The target is a LuxR-type helix-turn-helix domain-containing protein from a Bacteroidota bacterium. The site lies toward its C-terminal end, on a helical surface and the loops beside it.

Target sequence: MANNKIHHTNKKSSPISELSDQSKRTEAVSMALNIIQKNESLKALSMKIDKFRANPKFAVCYSELFELQNMIRETLQLDKDRDTFQLYVRENNNLFYSALYNKYPNLTPSEIRLSSLIRLDLSSKEIASILNISSKSVEMNRYRLRKKMQLSGKVNLSDFIRNI

The starting binder, a three-helix minibinder of 83 residues: MSLTKEEKFIRAGQYLLEMNDALDEISRIEDAGGKSDADEARIERLYERADALDEKLSPGGKPLSAEGIDDQIRRYREFVREQ

Computed backbone of the complex, before any changes:
Amino acid sequence: MANNKIHHTNKKSSPISELSDQSKRTEAVSMALNIIQKNESLKALSMKIDKFRANPKFAVCYSELFELQNMIRETLQLDKDRDTFQLYVRENNNLFYSALYNKYPNLTPSEIRLSSLIRLDLSSKEIASILNISSKSVEMNRYRLRKKMQLSGKVNLSDFIRNI
Amino acid sequence: MSLTKEEKFIRAGQYLLEMNDALDEISRIEDAGGKSDADEARIERLYERADALDEKLSPGGKPLSAEGIDDQIRRYREFVREQ
């Protein structure tokens, strides 16, 4: 009786590689969520400083309040956590980046970065928070990326990038 | 007659906002399912409009960075508010 046709072997064909890929994706999403939470908190702080700058009672401190907002702005722009996140995603998705470069060698670094974020199923609002730009700017850059990839009107950009 | 610096700035802000409106409409159609022949034709016309506006914003193909877009929209809105 050849009942020992155990089907476990085909399920073991790539268990360690698949688990590693899921762990890398989970860590990338966790890093993205932490960046978003931090950036939204910094933006809320800057908005509170705006209220002080609108109050004439604090006029003697307007220069200092402006400098504090500049420090927040610089922190949002020079975000090391965002740089670490992008390096992590690049180093752990080599097949995606190779396929992207081979098919679209004229993509800029910003376009490659946007493609990697889209691939993680991040929304335009989430991408905007990570990059410290407006959702409108993300949609504009998605449009330009789509145009450079020469996608027809029937093809959704996010679906296309997830299947590269 | 060439456009003044102020006129170029105002026109660029108007083009950016109009382009955002076209892109928002495309997203709205796609989120609603967007599969009919009429939907596809509408999306195609909206992309054609976006292409025309993008050419006016970036003649010669050097578009603003994401930060440059945000800064220009902010400055344009401040200008309009002060009128």
């Amino acid at each position: 009786m050849a009942n020992n046709k155990i089907h476990h072997t085909n399920k073991k064909s790539s268990p360690i590689s698949e688990l590693s890929d899921q762990s890398k994706r989970t860590e990338a999403v966790s890093m993205a969520l932490n960046i978003i939470q931090k950036n939204e908190s910094l933006k809320a702080l800057s908005m509170k400083i705006d209220k002080f700058r609108a109050n004439p009672k604090f006029a003697v401190c307007y220069s200092e309040l402006f400098e504090l907002q500049n420090m927040i702005r610089e922190t949002l722009q020079l975000d090391k956590d965002r740089d670490t996140f992008q390096l992590y995603v690049r180093e752990n998705n080599n097949l995606f980046y190779s396929a992207l470069y081979n098919k679209y060698p004229n993509l800029t670094p910003s376009e490659i970065r946007l493609s990697s974020l889209i691939r993680l199923d991040l929304s335009s609002k989430e991408i905007a928070s990570i990059l410290n730009i407006s959702s409108k700017s993300v949609e504009m850059n998605r449009y330009r990326l789509r145009k450079k990839m020469q996608l027809s009107g029937k093809v959704n950009l996010s679906d296309f990038i997830r299947n590269i | 007659m060439s456009l003044t610096k102020e006129e170029k700035f105002i026109r660029a802000g108007q083009y950016l906002l109009e382009m955002n409106d076209a892109l928002d409409e495309i997203s709205r159609i796609e989120d609603a399912g967007g599969k009919s022949d009429a939907d596809e034709a509408r999306i195609e016309r909206l992309y054609e409009r976006a292409d025309a506006l993008d050419e006016k914003l970036s003649p010669g193909g050097k578009p603003l960075s994401a930060e440059g877009i945000d800064d220009q929209i902010r400055r344009y809105r401040e200008f309009v508010r002060e009128q």

All structures and outcomes here are model predictions, and experiments might show otherwise.

At the start, binder M19 and L23 in helix 1 lie against target M140 and Y143. Helix 2 runs past target Y143, R144, R146, K147 and K154, while helix 3 reaches target I133, S134 and S137. Each trial makes a substitution in the reference, meaning the best design so far, and is compared with it.

## Trial 1: E40I

With E40I, in binder helix 2, computed binding goes up. The glutamate lies against target K154 and forms a salt bridge with it; isoleucine keeps the contact without the charge. Lysine has a long hydrocarbon stem, and covering it may be worth more than an ion pair that competes with water.

Other changes could contribute. Binder E30 gains a hydrogen bond to target N156, and binder E44 and I73 meet target G153 and K136 respectively, though binder L23 loses touch with target M140. I40 is carried forward.

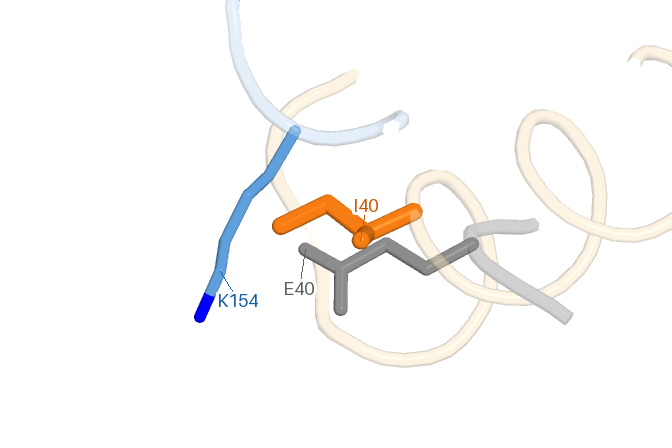
E40I beside target K154, with the old side chain in gray, the new one in orange and target residues in blue. These views use one predicted model apiece and draw its polar contacts as dashes; a bond that most other predictions lack is treated as absent in the text.

## Trial 2: P63E

P63E leaves predicted binding essentially unchanged. This position, in the binder loop between helices 2 and 3, rests against target R144 with either side chain. Glutamate forms no salt bridge with that arginine and brings its charge near target E111, so it seems to offer no net advantage. The reference keeps proline.

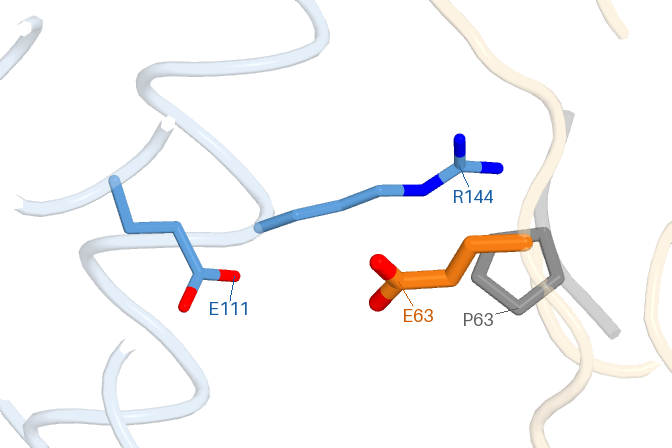
P63E with target E111 and R144.

## Trial 3: R77M

For R77M, in binder helix 3, computed binding stays about level. The arginine sits near target K136, positive beside positive. Methionine removes that pairing but finds no lasting contact of its own. The repulsion is probably mild, and R77 stays.

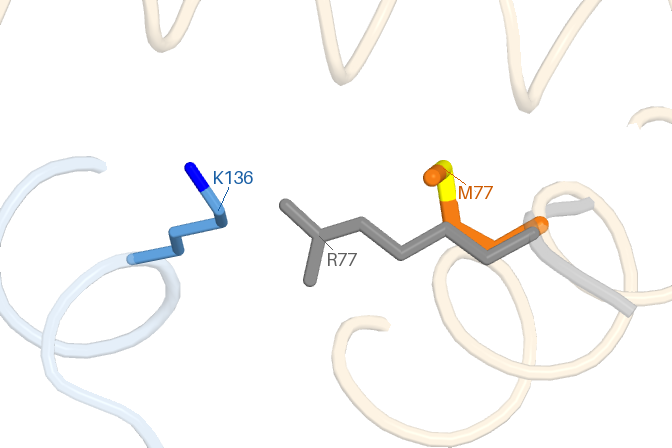
R77M with target K136.

## Trial 4: E30D

E30D, in binder helix 1, makes little difference to predicted binding. The glutamate hydrogen bonds to target N156, which aspartate, one carbon shorter, only grazes. Around target K136, binder D24 picks up a salt bridge while binder I73 and R77 move away. These shifts may cancel, or the N156 bond may be worth little. E30 is retained.

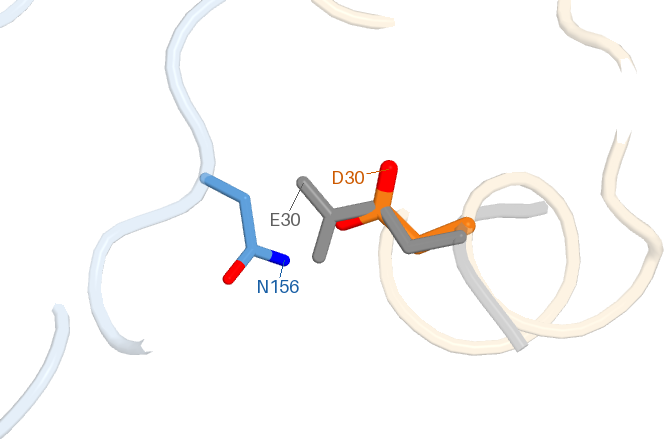
E30D with target N156.

## Trial 5: Y47A

Y47A is predicted to impair binding severely. From binder helix 2, the tyrosine lies against target Y143, R146 and G153 and hydrogen bonds to R146. Alanine maintains none of this, and the binder's E30 and E44 also lose their contacts with target N156 and G153.

Binder L23 regains target M140 and binder D24 pairs with target K136, without making up the difference. The likely cost is the loss of a broad ring that joins the target's helix and neighboring loop into one contact surface. Y47 stays.

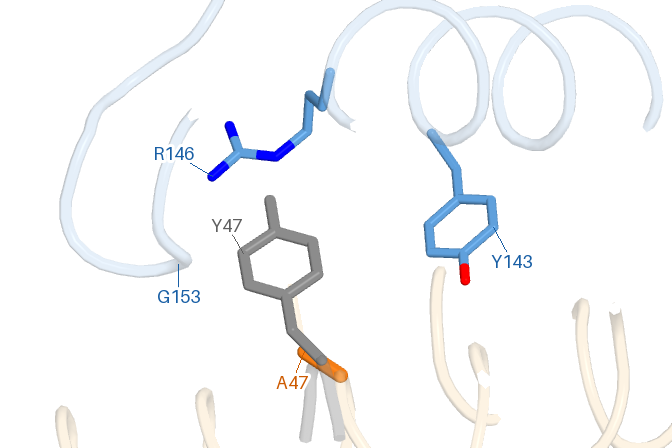
Y47A with target Y143, R146 and G153.

## Trial 6: L23Q

With L23Q, the binder is predicted to bind more weakly. Leucine and glutamine both lie against target E139 and Y143 from helix 1. Binder L16 even gains contact with target M140, and binder N20 a hydrogen bond to the backbone of target K136.

Since position 23 keeps its neighbors, the difference is probably chemical: an amide beside the Y143 ring gives up water without finding a hydrogen bond partner on the target. The reference keeps leucine.

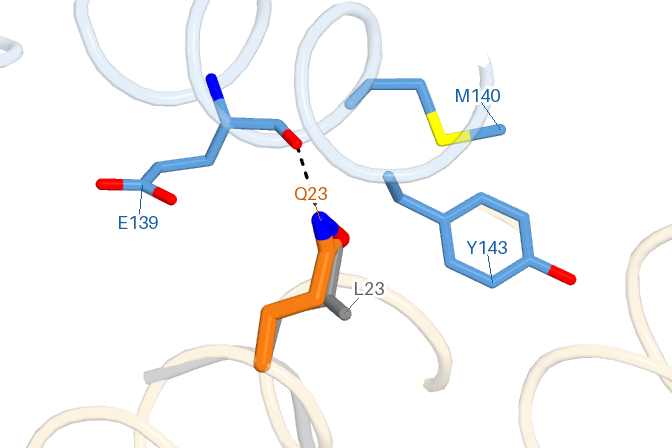
L23Q with target E139, M140 and Y143.

## Trial 7: Y47S

Y47S sends computed binding sharply down. Serine has a hydroxyl, but holds neither the tyrosine's hydrogen bond to target R146 nor its contacts with target Y143 and G153. Binder E30 again loses target N156 and binder L23 again meets target M140, while binder D24 comes near the like charge of target E139.

Together with alanine, this suggests that the position needs tyrosine's size and reach, although neither variant separates the ring's contribution from the hydrogen bond's. Y47 is kept.

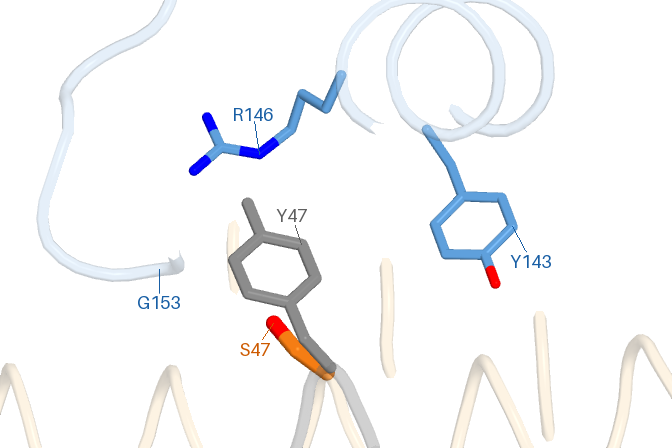
Y47S with target Y143, R146 and G153.

## Trial 8: N20T

N20T, in binder helix 1, is predicted to improve binding. Asparagine simply rests against target K136. Threonine keeps that contact, adds a hydrogen bond to the lysine and also touches target M140. Its hydroxyl and methyl groups plausibly suit this boundary between polar and nonpolar surface.

The surrounding helix engages too: binder L17 meets target K136, binder D21 forms a salt bridge with it, and binder L23 returns to target M140. These gains appear to outweigh losses in helix 2, namely D51's backbone hydrogen bond with target Y143 and D54's salt bridge with target K147. T20 joins I40 in the reference.

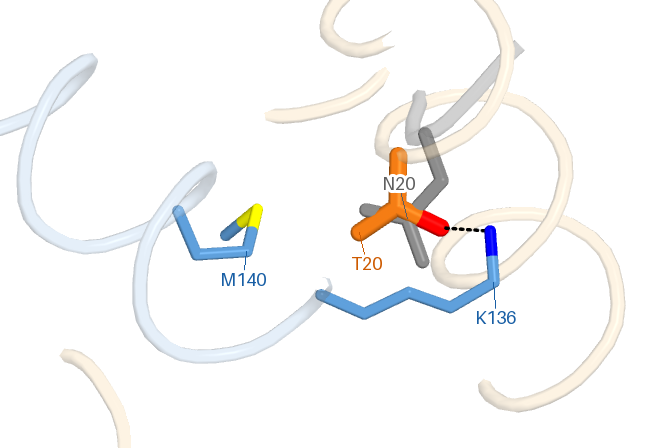
N20T with target K136 and M140.

## Trial 9: D39A

Predicted binding is greatly reduced by D39A. Neither side chain at this position in binder helix 2 has a persistent contact with the target, yet the binder shifts on the site. Its L17 leaves target K136, E44 leaves target G153, and D51 loses a salt bridge with target K147.

Direct contacts at position 39 do not explain this. The aspartate may support the binder's own structure, but that is conjecture. D39 is retained.

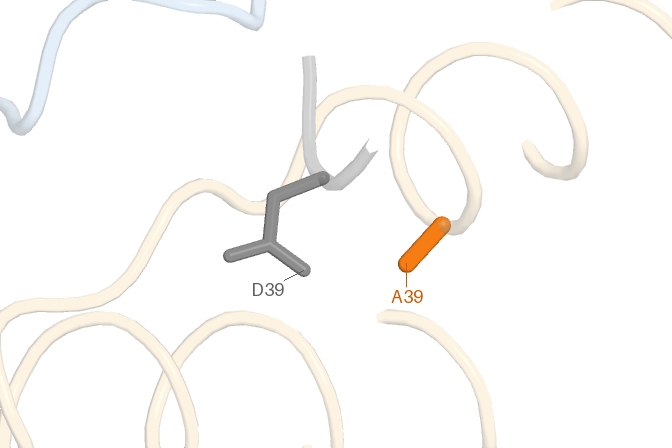
D39A, with the old binder laid onto the new pose and no target residue near enough to draw.

## Trial 10: E30D

E30D, now made in the reference carrying T20, leaves computed binding about where it is. The hydrogen bond to target N156 once more dwindles to a glancing contact, and binder E44 loses target G153. Similar results in both backgrounds suggest that this hydrogen bond contributes little. The reference is unchanged.

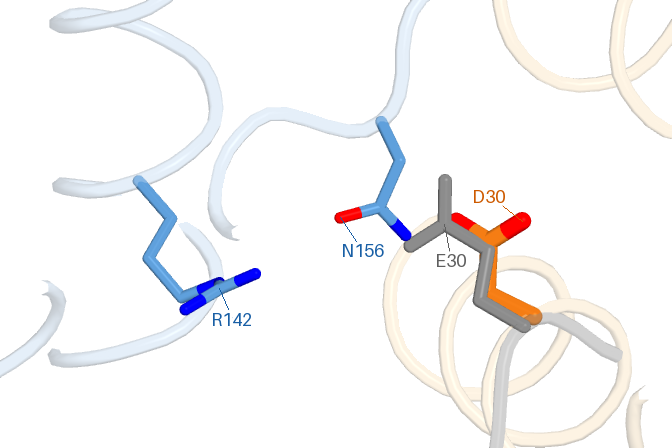
E30D with target R142 and N156.

## Trial 11: L16F

L16F, in binder helix 1, is expected to hurt binding. Leucine only brushes target M140, whereas phenylalanine makes fuller contact. Aromatic rings often sit well against methionine, but here binder D70 also loses its close fit against target S134. The larger ring may disturb the seating of helix 3, costing more than it adds. L16 stays.

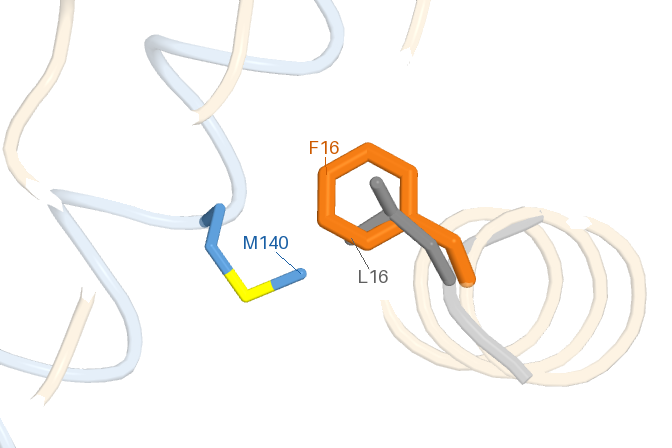
L16F with target M140.

## Trial 12: P63S

Predicted binding hardly moves with P63S. Serine lies against target R144, as proline does. With glutamate also tolerated, this binder loop position appears to depend little on proline's rigidity or on a particular side-chain chemistry. P63 remains.

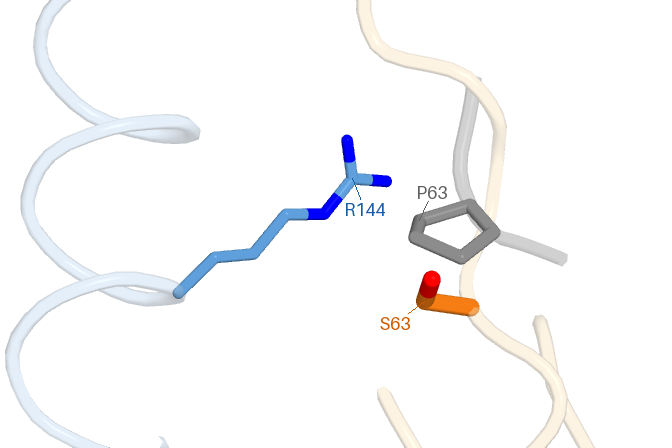
P63S with target R144.

## Trial 13: S58L

S58L has no clear effect on computed binding. In the same binder loop, serine is just within reach of target R144, and leucine rests more fully against it. The arginine may be too exposed for extra nonpolar contact to pay. The substitution is not carried forward.

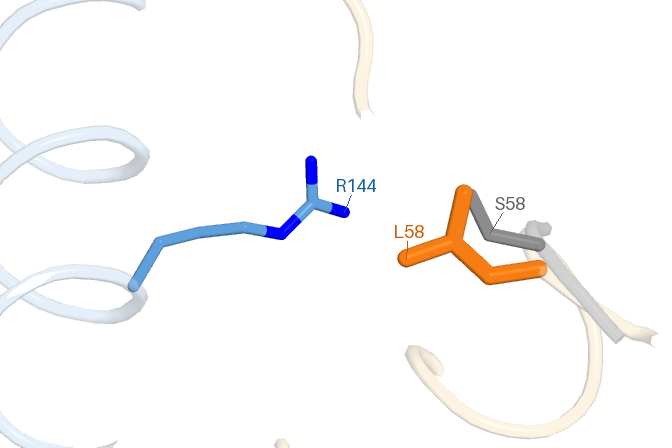
S58L with target R144.

## Trial 14: D24E

With D24E, in binder helix 1, the design is predicted to bind more tightly. Aspartate forms a salt bridge with target K136 but also sits near the negative charge of target E139. Glutamate keeps the salt bridge, adds close contact with the lysine and is no longer close to that like charge. The extra methylene probably lets the carboxylate find a better position. E24 enters the reference.

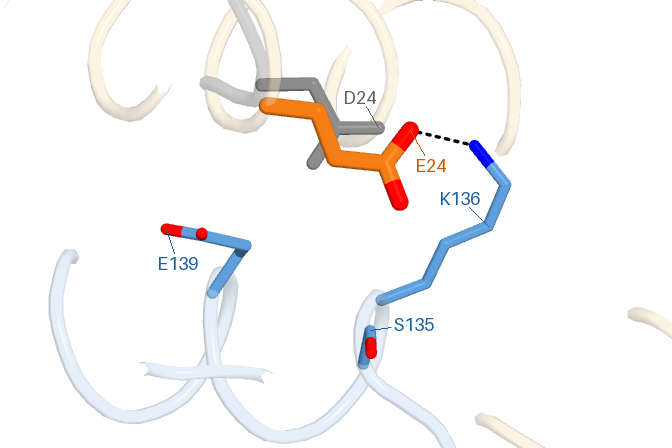
D24E with target S135, K136 and E139.

## Trial 15: D54N

D54N, in binder helix 2, leaves predicted binding much the same. Asparagine preserves the contact with target Y143 but gives up the salt bridge to target R144. Binder L64 gains a backbone hydrogen bond with that arginine, while binder L23 loses target M140. The new bond may compensate, or the salt bridge may matter little. D54 is kept.

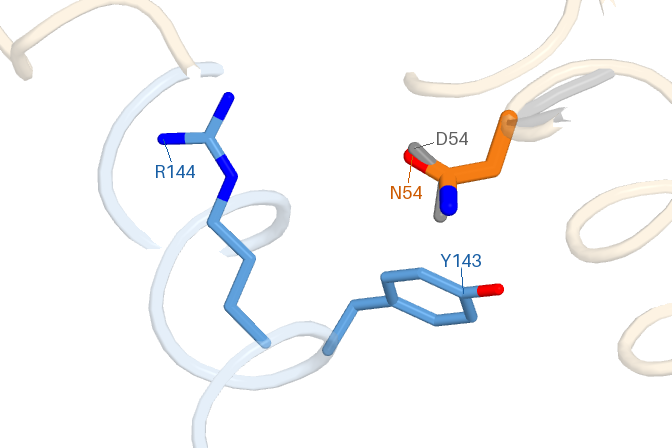
D54N with target Y143 and R144.

## The final design

The best design is the one from trial 14, combining E40I, N20T and D24E. It is predicted to bind far more tightly than the starting binder, and its interface is modelled with confidence.

Final sequence: MSLTKEEKFIRAGQYLLEMTDALEEISRIEDAGGKSDADIARIERLYERADALDEKLSPGGKPLSAEGIDDQIRRYREFVREQ

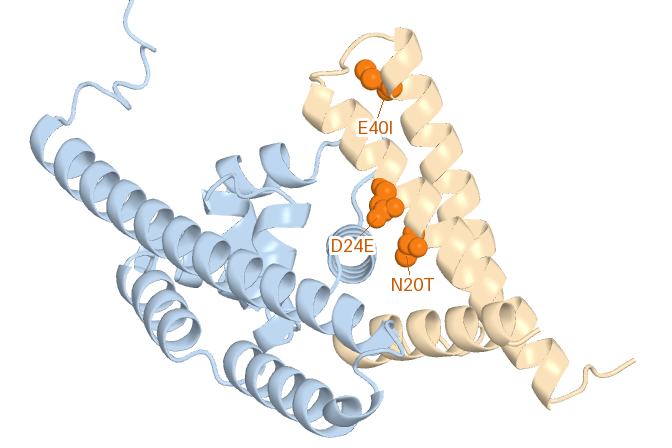
The final complex, with the target in pale blue, the binder in pale orange and side chains that differ from the start as orange spheres.

## What this target wants

The predictions favor nonpolar cover over target M140 and Y143, supplied by binder M19, L23, A50 and I69. Leucine is preferred to glutamine at position 23. Of the contacting residues tested, binder Y47 matters most, spanning target Y143, R146 and G153 and hydrogen bonding to R146.

Around target K136, they favor a mix of close contact and polar partners: threonine at binder position 20 and glutamate at 24, alongside L17, D21 and I73. Isoleucine is preferred to glutamate at binder position 40, although its contact with target K154 does not persist in the final model, where binder E44 lies against that lysine. Binder D51 hydrogen bonds to target Y143, and binder D70 to target S134 and S137, but neither position is tested.

The substitutions tried at binder positions 30, 54, 58, 63 and 77 barely alter predicted binding, so gaining a contact or removing a like charge is not enough in itself. The predictions argue against a small residue at 47, a polar amide at 23, a bulky ring at 16 and alanine in place of D39, even though that aspartate sits outside the interface.